# Fitting a minibinder to a DUF3284 domain-containing protein

How can a small protein cover oily side chains while also satisfying the backbone groups and charges among them? That is the problem posed by this site on a DUF3284 domain-containing protein from Thomasclavelia, approached here by a 76-residue minibinder. All structures and binding effects are computed, not measured.

Target sequence: MKKIESIGREVELKATDFEIGKLSDKFGLMAFNKFEQRTYGKGTPSEYTCFLLTVTSVELKDNIEIRLTYNTENKVMLEKLGMFDAVDFENCLISHRANAVGTFATIIQTIFANKMTVLNKNALQMAVGANHQQPQPNK

Starting binder: LPGVKVFEIDVDENIRFVQVVVKNNPELREEAKERLREVVRENDEEGWELVELQSYVIKAKPGGLFVYQATFRRKQ

Backbone model:
Amino acid sequence: MKKIESIGREVELKATDFEIGKLSDKFGLMAFNKFEQRTYGKGTPSEYTCFLLTVTSVELKDNIEIRLTYNTENKVMLEKLGMFDAVDFENCLISHRANAVGTFATIIQTIFANKMTVLNKNALQMAVGANHQQPQPNK
Amino acid sequence: LPGVKVFEIDVDENIRFVQVVVKNNPELREEAKERLREVVRENDEEGWELVELQSYVIKAKPGGLFVYQATFRRKQ
Repeated sequence: MKKIESIGREVELKATDFEIGKLSDKFGLMAFNKFEQRTYGKGTPSEYTCFLLTVTSVELKDNIEIRLTYNTENKVMLEKLGMFDAVDFENCLISHRANAVGTFATIIQTIFANKMTVLNKNALQMAVGANHQQPQPNK
Repeated sequence: LPGVKVFEIDVDENIRFVQVVVKNNPELREEAKERLREVVRENDEEGWELVELQSYVIKAKPGGLFVYQATFRRKQ
């Protein structure tokens, strides 16, 4: 997760974050980019399916991945979603996993969300105004 | 308020993740263990079987946090 030093708000997951009620409280305005259905843990008893979403956080100026619960309600909403629509996520659980690197462990954080909410406007156009869009290095 | 925090999410119709989190000290780790036993029993009664359990320490502050991460699967 990339850290951005912004005006008074840390737009980065802290190591003590385990639950976020509304993801926009942490990342501000988020614009939908793409989704795909993903299966993890294939061949094990822990195998699960989710919708893997990529959204752009305007404030972070980078993409965020969210693993959205696989269910009919979310599938229906995703099928109607347009690129750059403003979205938010509710009942987020932050999964923490220690990954050993040399003599220290690195924390890998994954965002899971139960529910997505779709707002009615193109988020990037709203945030940057008349055709001005902040550049992102890896677009 | 409580020394033991429990977070859960259903990721699809068959898989549920639960995290039980405490500050990393012996007394709270015992409380986390007891809470985990309750979570496992409650999930079993609801038709969910424990299929994976991990524990680890997250060193975010002095002392760190102790975490149980449990994966449950819906019984057939």

Each trial mutates the current lead, initially the starting binder. Mutations and numbered positions belong to the binder; residues with three-letter names belong to the target unless marked as the binder's.

## The first strand and its surroundings

In the first strand, position 9 rests on Leu93, Phe112, Ala113 and Asn114, position 10 makes backbone hydrogen bonds to Thr69 and Asn114, and 12 meets Tyr48, Thr49 and Tyr70. Position 56 bonds to His96. Is I9M+D10G+D12R+Y56K a poorer binder than the current lead?

Result: Yes, it is predicted to be far poorer. No reliable complex emerges, so the responsible mutation cannot be identified.

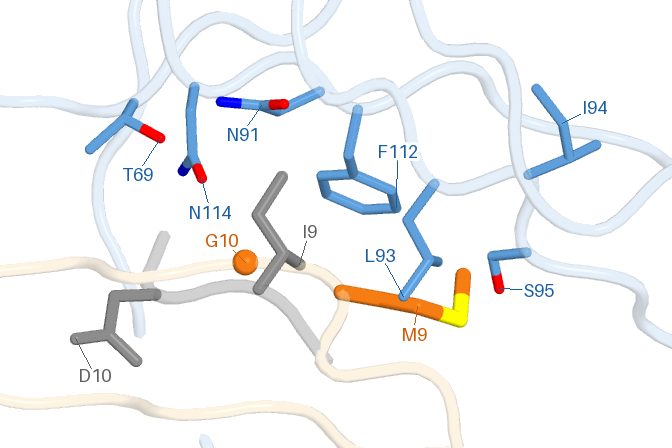
I9M+D10G overlaid on the earlier pose near Thr69, Leu93 and Phe112, with old side chains gray, new ones orange and target residues blue. Only one of the repeated predictions is pictured each time, with dashes for its possible hydrogen bonds; the description keeps to bonds found in a majority of the models.

Position 21 lies against Phe18, 54 has no stable partner, and 73 grazes Pro45. True or false: V21W+Q54W+R73G and the current lead bind about equally?

Result: False; predicted binding is far worse, and the placement is uncertain. Tryptophan may be too bulky beside Phe18.

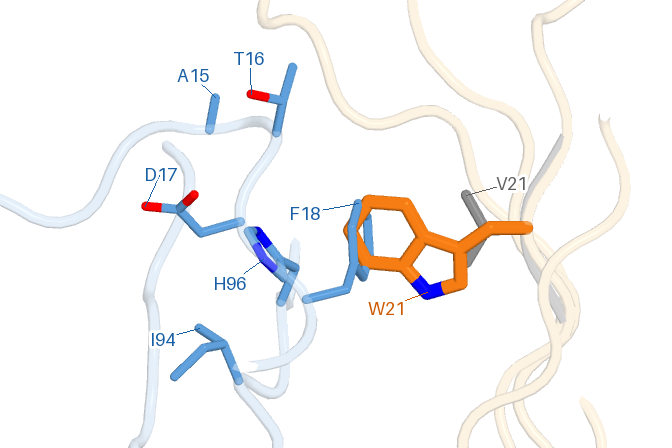
V21W overlaid on the earlier pose near Phe18, Ile94 and His96.

Position 7 touches Phe18 and Glu19, 9 occupies the Leu93/Phe112 patch, and 10 bonds to Thr69 and Asn114. Does F7W+I9L+D10E strengthen binding?

Result: Yes, greatly in the prediction, and it becomes the current lead. Tryptophan keeps only Glu19, while 9 and 10 retain their partners. Leucine may fit the patch better, but the contacts do not explain the gain.

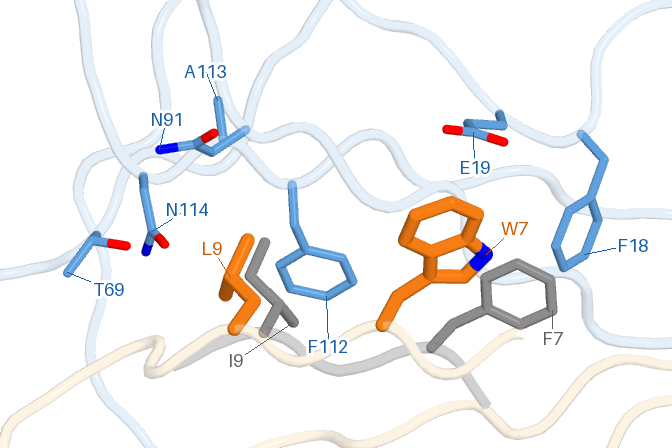
F7W+I9L beside Phe18, Glu19 and Phe112.

The binder's Leu9 spans Leu93, Phe112, Ala113 and Asn114, and its Glu10 bonds to Thr69 and Asn114. Is binding preserved, improved or reduced following L9A+E10P?

Result: Predicted binding is sharply reduced. Alanine reaches only Leu93. Proline, which lacks a backbone NH, touches Asn114 but no longer bonds to it. Either loss could matter.

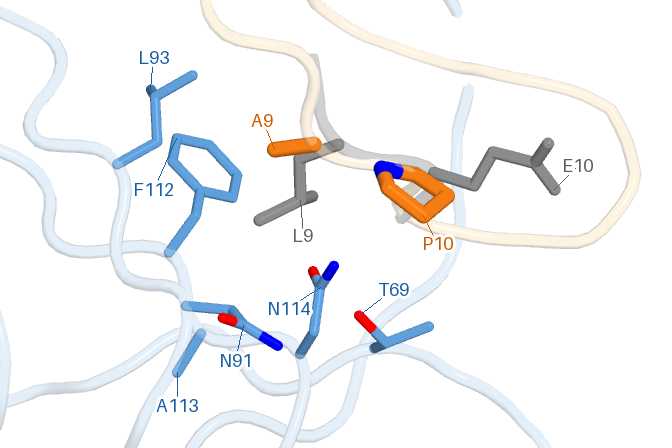
L9A+E10P beside Thr69, Leu93 and Asn114.

Position 9 covers that same patch and 56 rests on His96, while 59 skims Glu12 through Lys14 and 73 skims Pro45. If my budget covers only improvements, does L9V+Y56W+K59D+R73S qualify?

Result: It doesn't; computed binding falls steeply. Tryptophan at 56 adds Arg97 and a bond to the His96 backbone, but valine loses Ala113 and Asn114, suggesting it is too short.

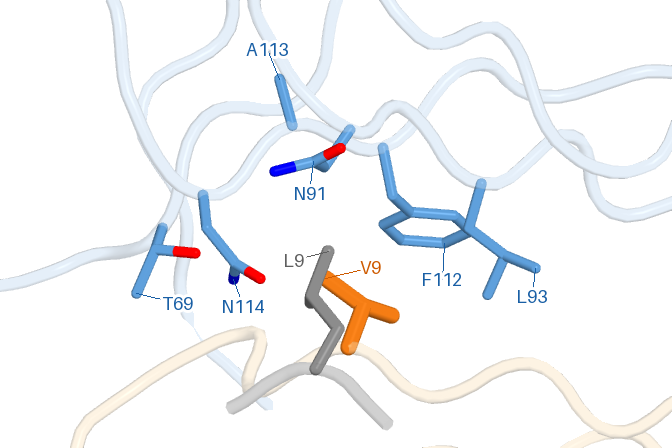
L9V beside Leu93, Phe112, Ala113 and Asn114.

## Across the face of the sheet

Position 12 meets Tyr48, Thr49 and Tyr70, 54 grazes His96, and 57 has no lasting contact. What does D12E+Q54F+V57L do to affinity?

Result: Nothing meaningful; predicted affinity holds steady, and the current lead stays. Glutamate preserves aspartate's charge and partners, which probably explains its tolerance. Phenylalanine reaches Arg97 and leucine the target's Glu10, without net benefit.

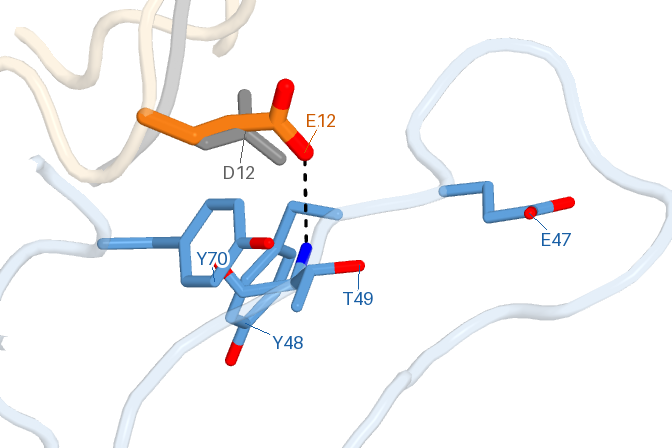
D12E beside Tyr48, Thr49 and Tyr70.

Position 19 touches Leu93 and hydrogen-bonds to the Ile94 backbone, 51 rests on Pro45, and 40, in a helix, has no steady partner. Is Q19L+V40T+V51A a poorer binder than the current lead?

Result: Yes, far poorer as modelled. The binder shifts, with leucine against Phe18 and Leu93 and alanine still on Pro45. Leucine cannot replace glutamine's hydrogen bond, a plausible cost.

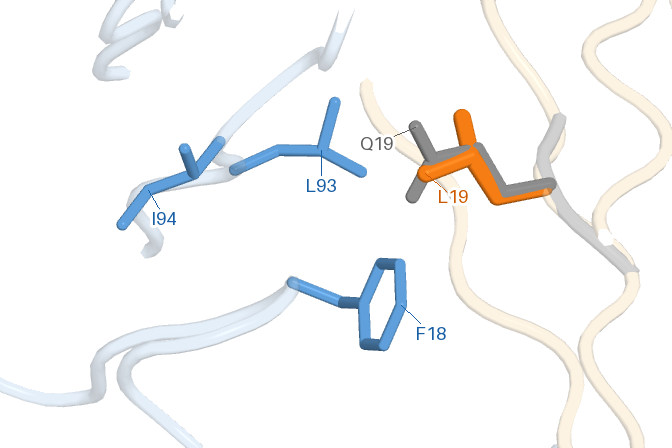
Q19L near Phe18, Leu93 and Ile94, with the old binder overlaid on the new pose.

The binder's Trp7 leans on Glu19, while loop position 60 has no stable contact. True or false: W7K+A60R and the current lead bind about equally?

Result: False; the variant is predicted to bind better and becomes the current lead. Lysine touches Phe18 and hydrogen-bonds to the Cys92 backbone, while arginine only brushes the target's Val11. The new bond may help, though neither mutation is tested alone.

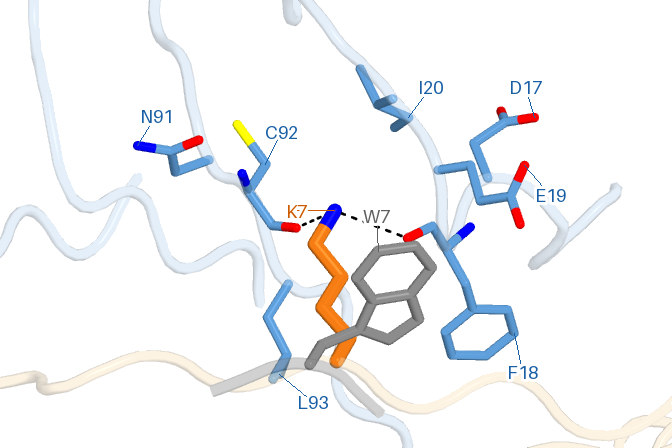
W7K beside Phe18, Glu19 and Cys92.

Position 15 sits against Ser46 and Tyr48, and 65 against Phe18. Does I15L+L65I strengthen binding?

Result: No, computed binding stays about the same, and neither mutation is kept. Leucine retains both partners, while isoleucine scarcely reaches Phe18. Close packing from 65 may be dispensable.

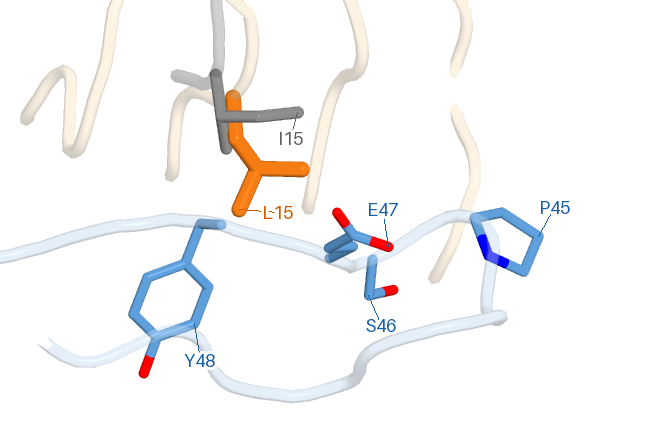
I15L beside Ser46 and Tyr48.

Position 5 forms a salt bridge with Glu19, and 69 hydrogen-bonds to Ser95. Position 11 touches Tyr48 and Phe112 and pairs backbones with Tyr70. Is binding preserved, improved or reduced following K5T+V11L+Q69L?

Result: Reduced, in the prediction. Position 11 keeps its contacts, but 5 and 69 now only graze their partners, so lost polar interactions are a likely cause.

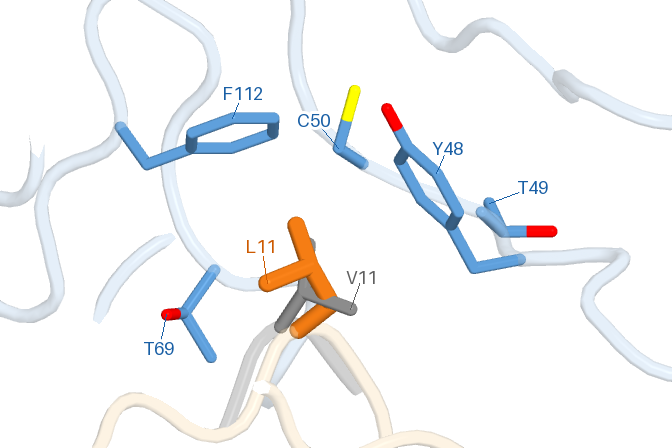
V11L beside Tyr48, Cys50 and Phe112.

## Around Tyr48 and Phe112

Position 10 bonds to Thr69 and Asn114, 15 meets Ser46 and Tyr48, 65 covers Phe18, and 73 brushes Pro45. On a budget for improvements only, does E10D+I15M+L65E+R73M qualify?

Result: It doesn't; predicted binding drops greatly, with no dependable placement. Glutamate at 65 might be unwelcome near the acidic residues flanking Phe18, but that is conjecture.

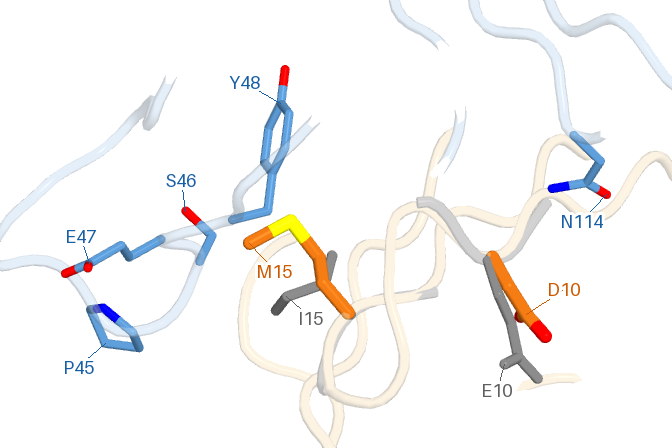
E10D+I15M overlaid on the earlier pose near Ser46, Tyr48 and Asn114.

Positions 9 and 17 share Phe112, 12 and 17 share Tyr48, and 54 skims His96. What does L9K+D12T+F17L+Q54M do to affinity?

Result: It lowers predicted affinity severely, leaving no convincing complex. Burying a charge at 9 and removing the ring at 17 could both disrupt this hydrophobic cluster.

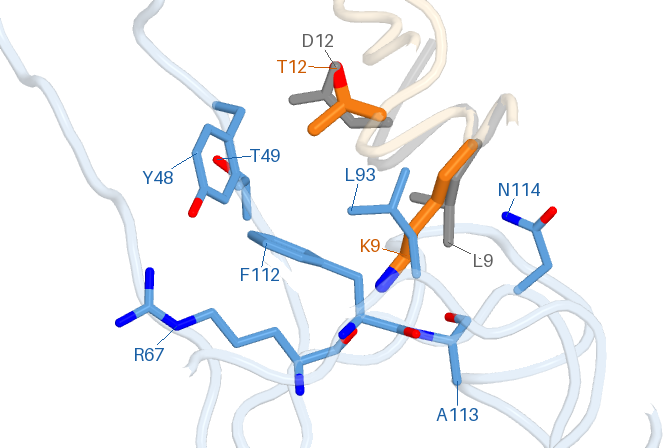
L9K+D12T overlaid on the earlier pose near Tyr48, Leu93 and Phe112.

Position 15 rests on Ser46 and Tyr48, 58 touches Ala15, Phe18 and His96, and 73 grazes Pro45. Is I15H+I58H+R73Y a poorer binder than the current lead?

Result: Yes, it is expected to be far poorer. The binder shifts, and histidine at 15 bonds to the Pro45 and Glu47 backbones, but 58 merely brushes Leu13 and 73 remains marginal. The new bonds apparently cannot offset the lost packing.

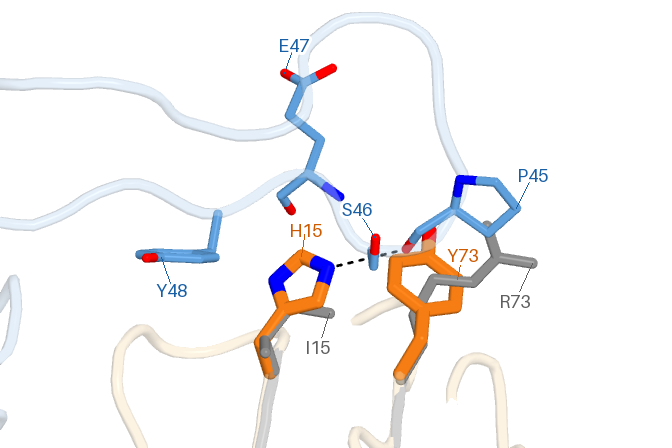
I15H+R73Y beside Pro45, Ser46, Glu47 and Tyr48.

Position 11 lies against Tyr48 and Phe112, 54 skims His96, 65 touches Phe18, and 69 bonds to Ser95. True or false: V11I+Q54E+L65R+Q69N and the current lead bind about equally?

Result: False; modelled binding is better, making this the current lead. In a shifted pose, isoleucine adds Cys50, arginine spans Ala15 and Phe18, and asparagine keeps Ser95. The binder's Glu54 and Glu52 both form salt bridges with Arg97, although 10 loses its Asn114 bond. Fuller packing and charge pairing may both contribute.

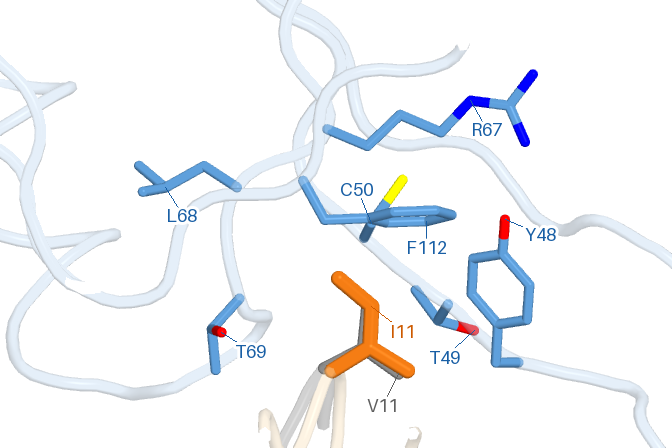
V11I beside Tyr48, Cys50 and Phe112.

## Around Leu93 and Cys92

Position 9 fills the Leu93/Phe112 patch, 10 bonds to Thr69, 19 meets Phe18, Leu93 and Ile94, and 54 pairs with Arg97. Does L9F+E10D+Q19V+E54D strengthen binding?

Result: No, predicted binding weakens. Phenylalanine keeps leucine's partners and 10 regains Asn114, but valine retains only Leu93. Losing the Ile94 and Cys92 bonds and both Arg97 salt bridges may explain the decline.

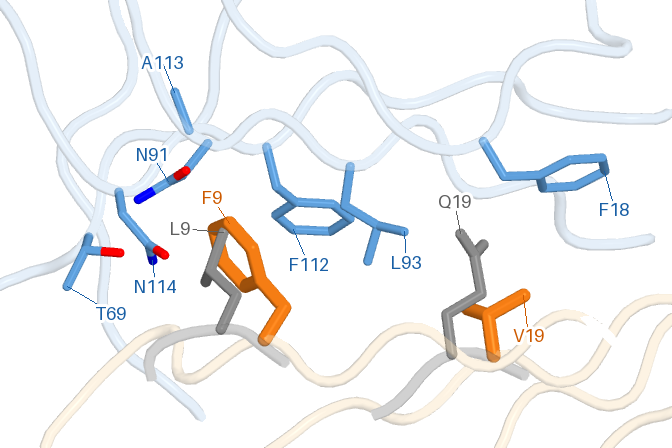
L9F+Q19V beside Phe18, Leu93 and Phe112.

Position 9 covers Leu93 and Phe112, 12 meets Tyr48, Thr49 and Tyr70, and 56 both touches and hydrogen-bonds to His96. Is binding preserved, improved or reduced following L9M+D12F+Y56Q?

Result: Greatly reduced in the prediction, with no trustworthy pose to explain why. The first trial also includes methionine at 9 and replacements at 12 and 56, so these effects remain entangled.

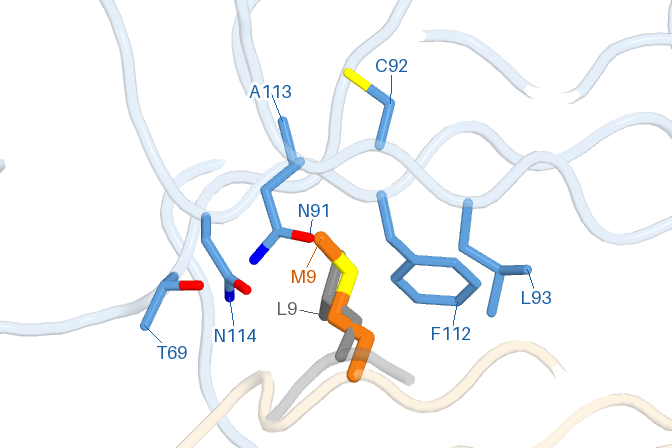
L9M beside Leu93, Phe112 and Asn114.

Position 7 bonds to the Cys92 backbone, 67 touches Phe18, and 50 has no steady partner. If I can afford only improvements, does K7L+L50M+V67I qualify?

Result: It doesn't; computed binding goes down. The binder shifts, with leucine on Phe18 and Glu19, isoleucine on Phe18, and methionine unengaged. The added packing seems a poor trade for the Cys92 bond.

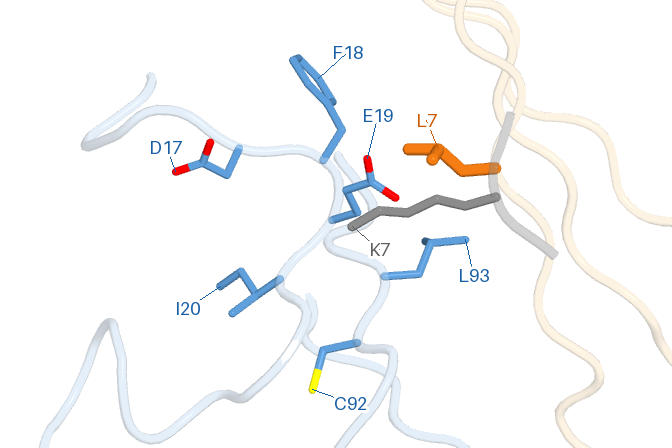
K7L beside Phe18, Glu19 and Cys92.

## The whole interface

The best design carries F7K+I9L+D10E+V11I+Q54E+A60R+L65R+Q69N. It is predicted to bind far better than the start, with a confidently modelled interface.

Final binder: LPGVKVKELEIDENIRFVQVVVKNNPELREEAKERLREVVRENDEEGWELVELESYVIKRKPGGRFVYNATFRRKQ

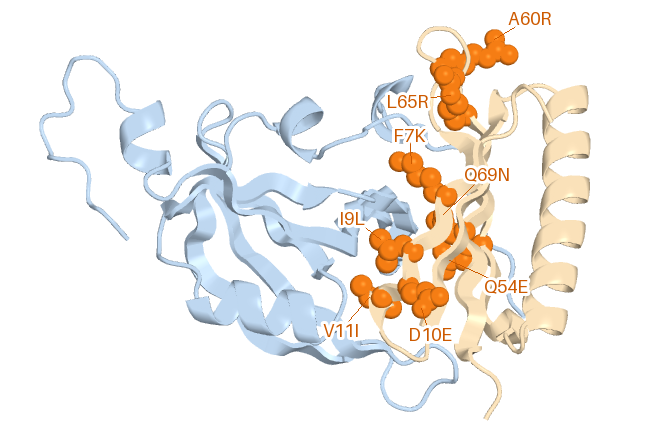
The final complex, with the target pale blue, the binder pale orange and side chains that differ from the start as orange spheres.

What does this target want from a binder? The predictions favor a first strand whose backbone bonds to Thr69 and Tyr70, supported by hydrophobic side chains: leucine at 9 over Leu93 and Phe112, and isoleucines at 11 and 15 with phenylalanine at 17 around Tyr48. Aliphatic residues at 21, 58 and 67 cover Phe18.

Around this core they favor matched polar groups: lysines at 5 and 7 for Glu19 and Cys92, an acid at 12 for Thr49, glutamine at 19 for Ile94, an amide at 69 for Ser95, tyrosine at 56 for His96, and glutamates at 52 and 54 for Arg97.

They disfavor variants that shrink or charge position 9, put proline at 10, add bulk at 21, or trade the hydrogen bonds at 7, 19 and 69 for aliphatic side chains. Because every trial combines mutations, each single-position preference remains an inference.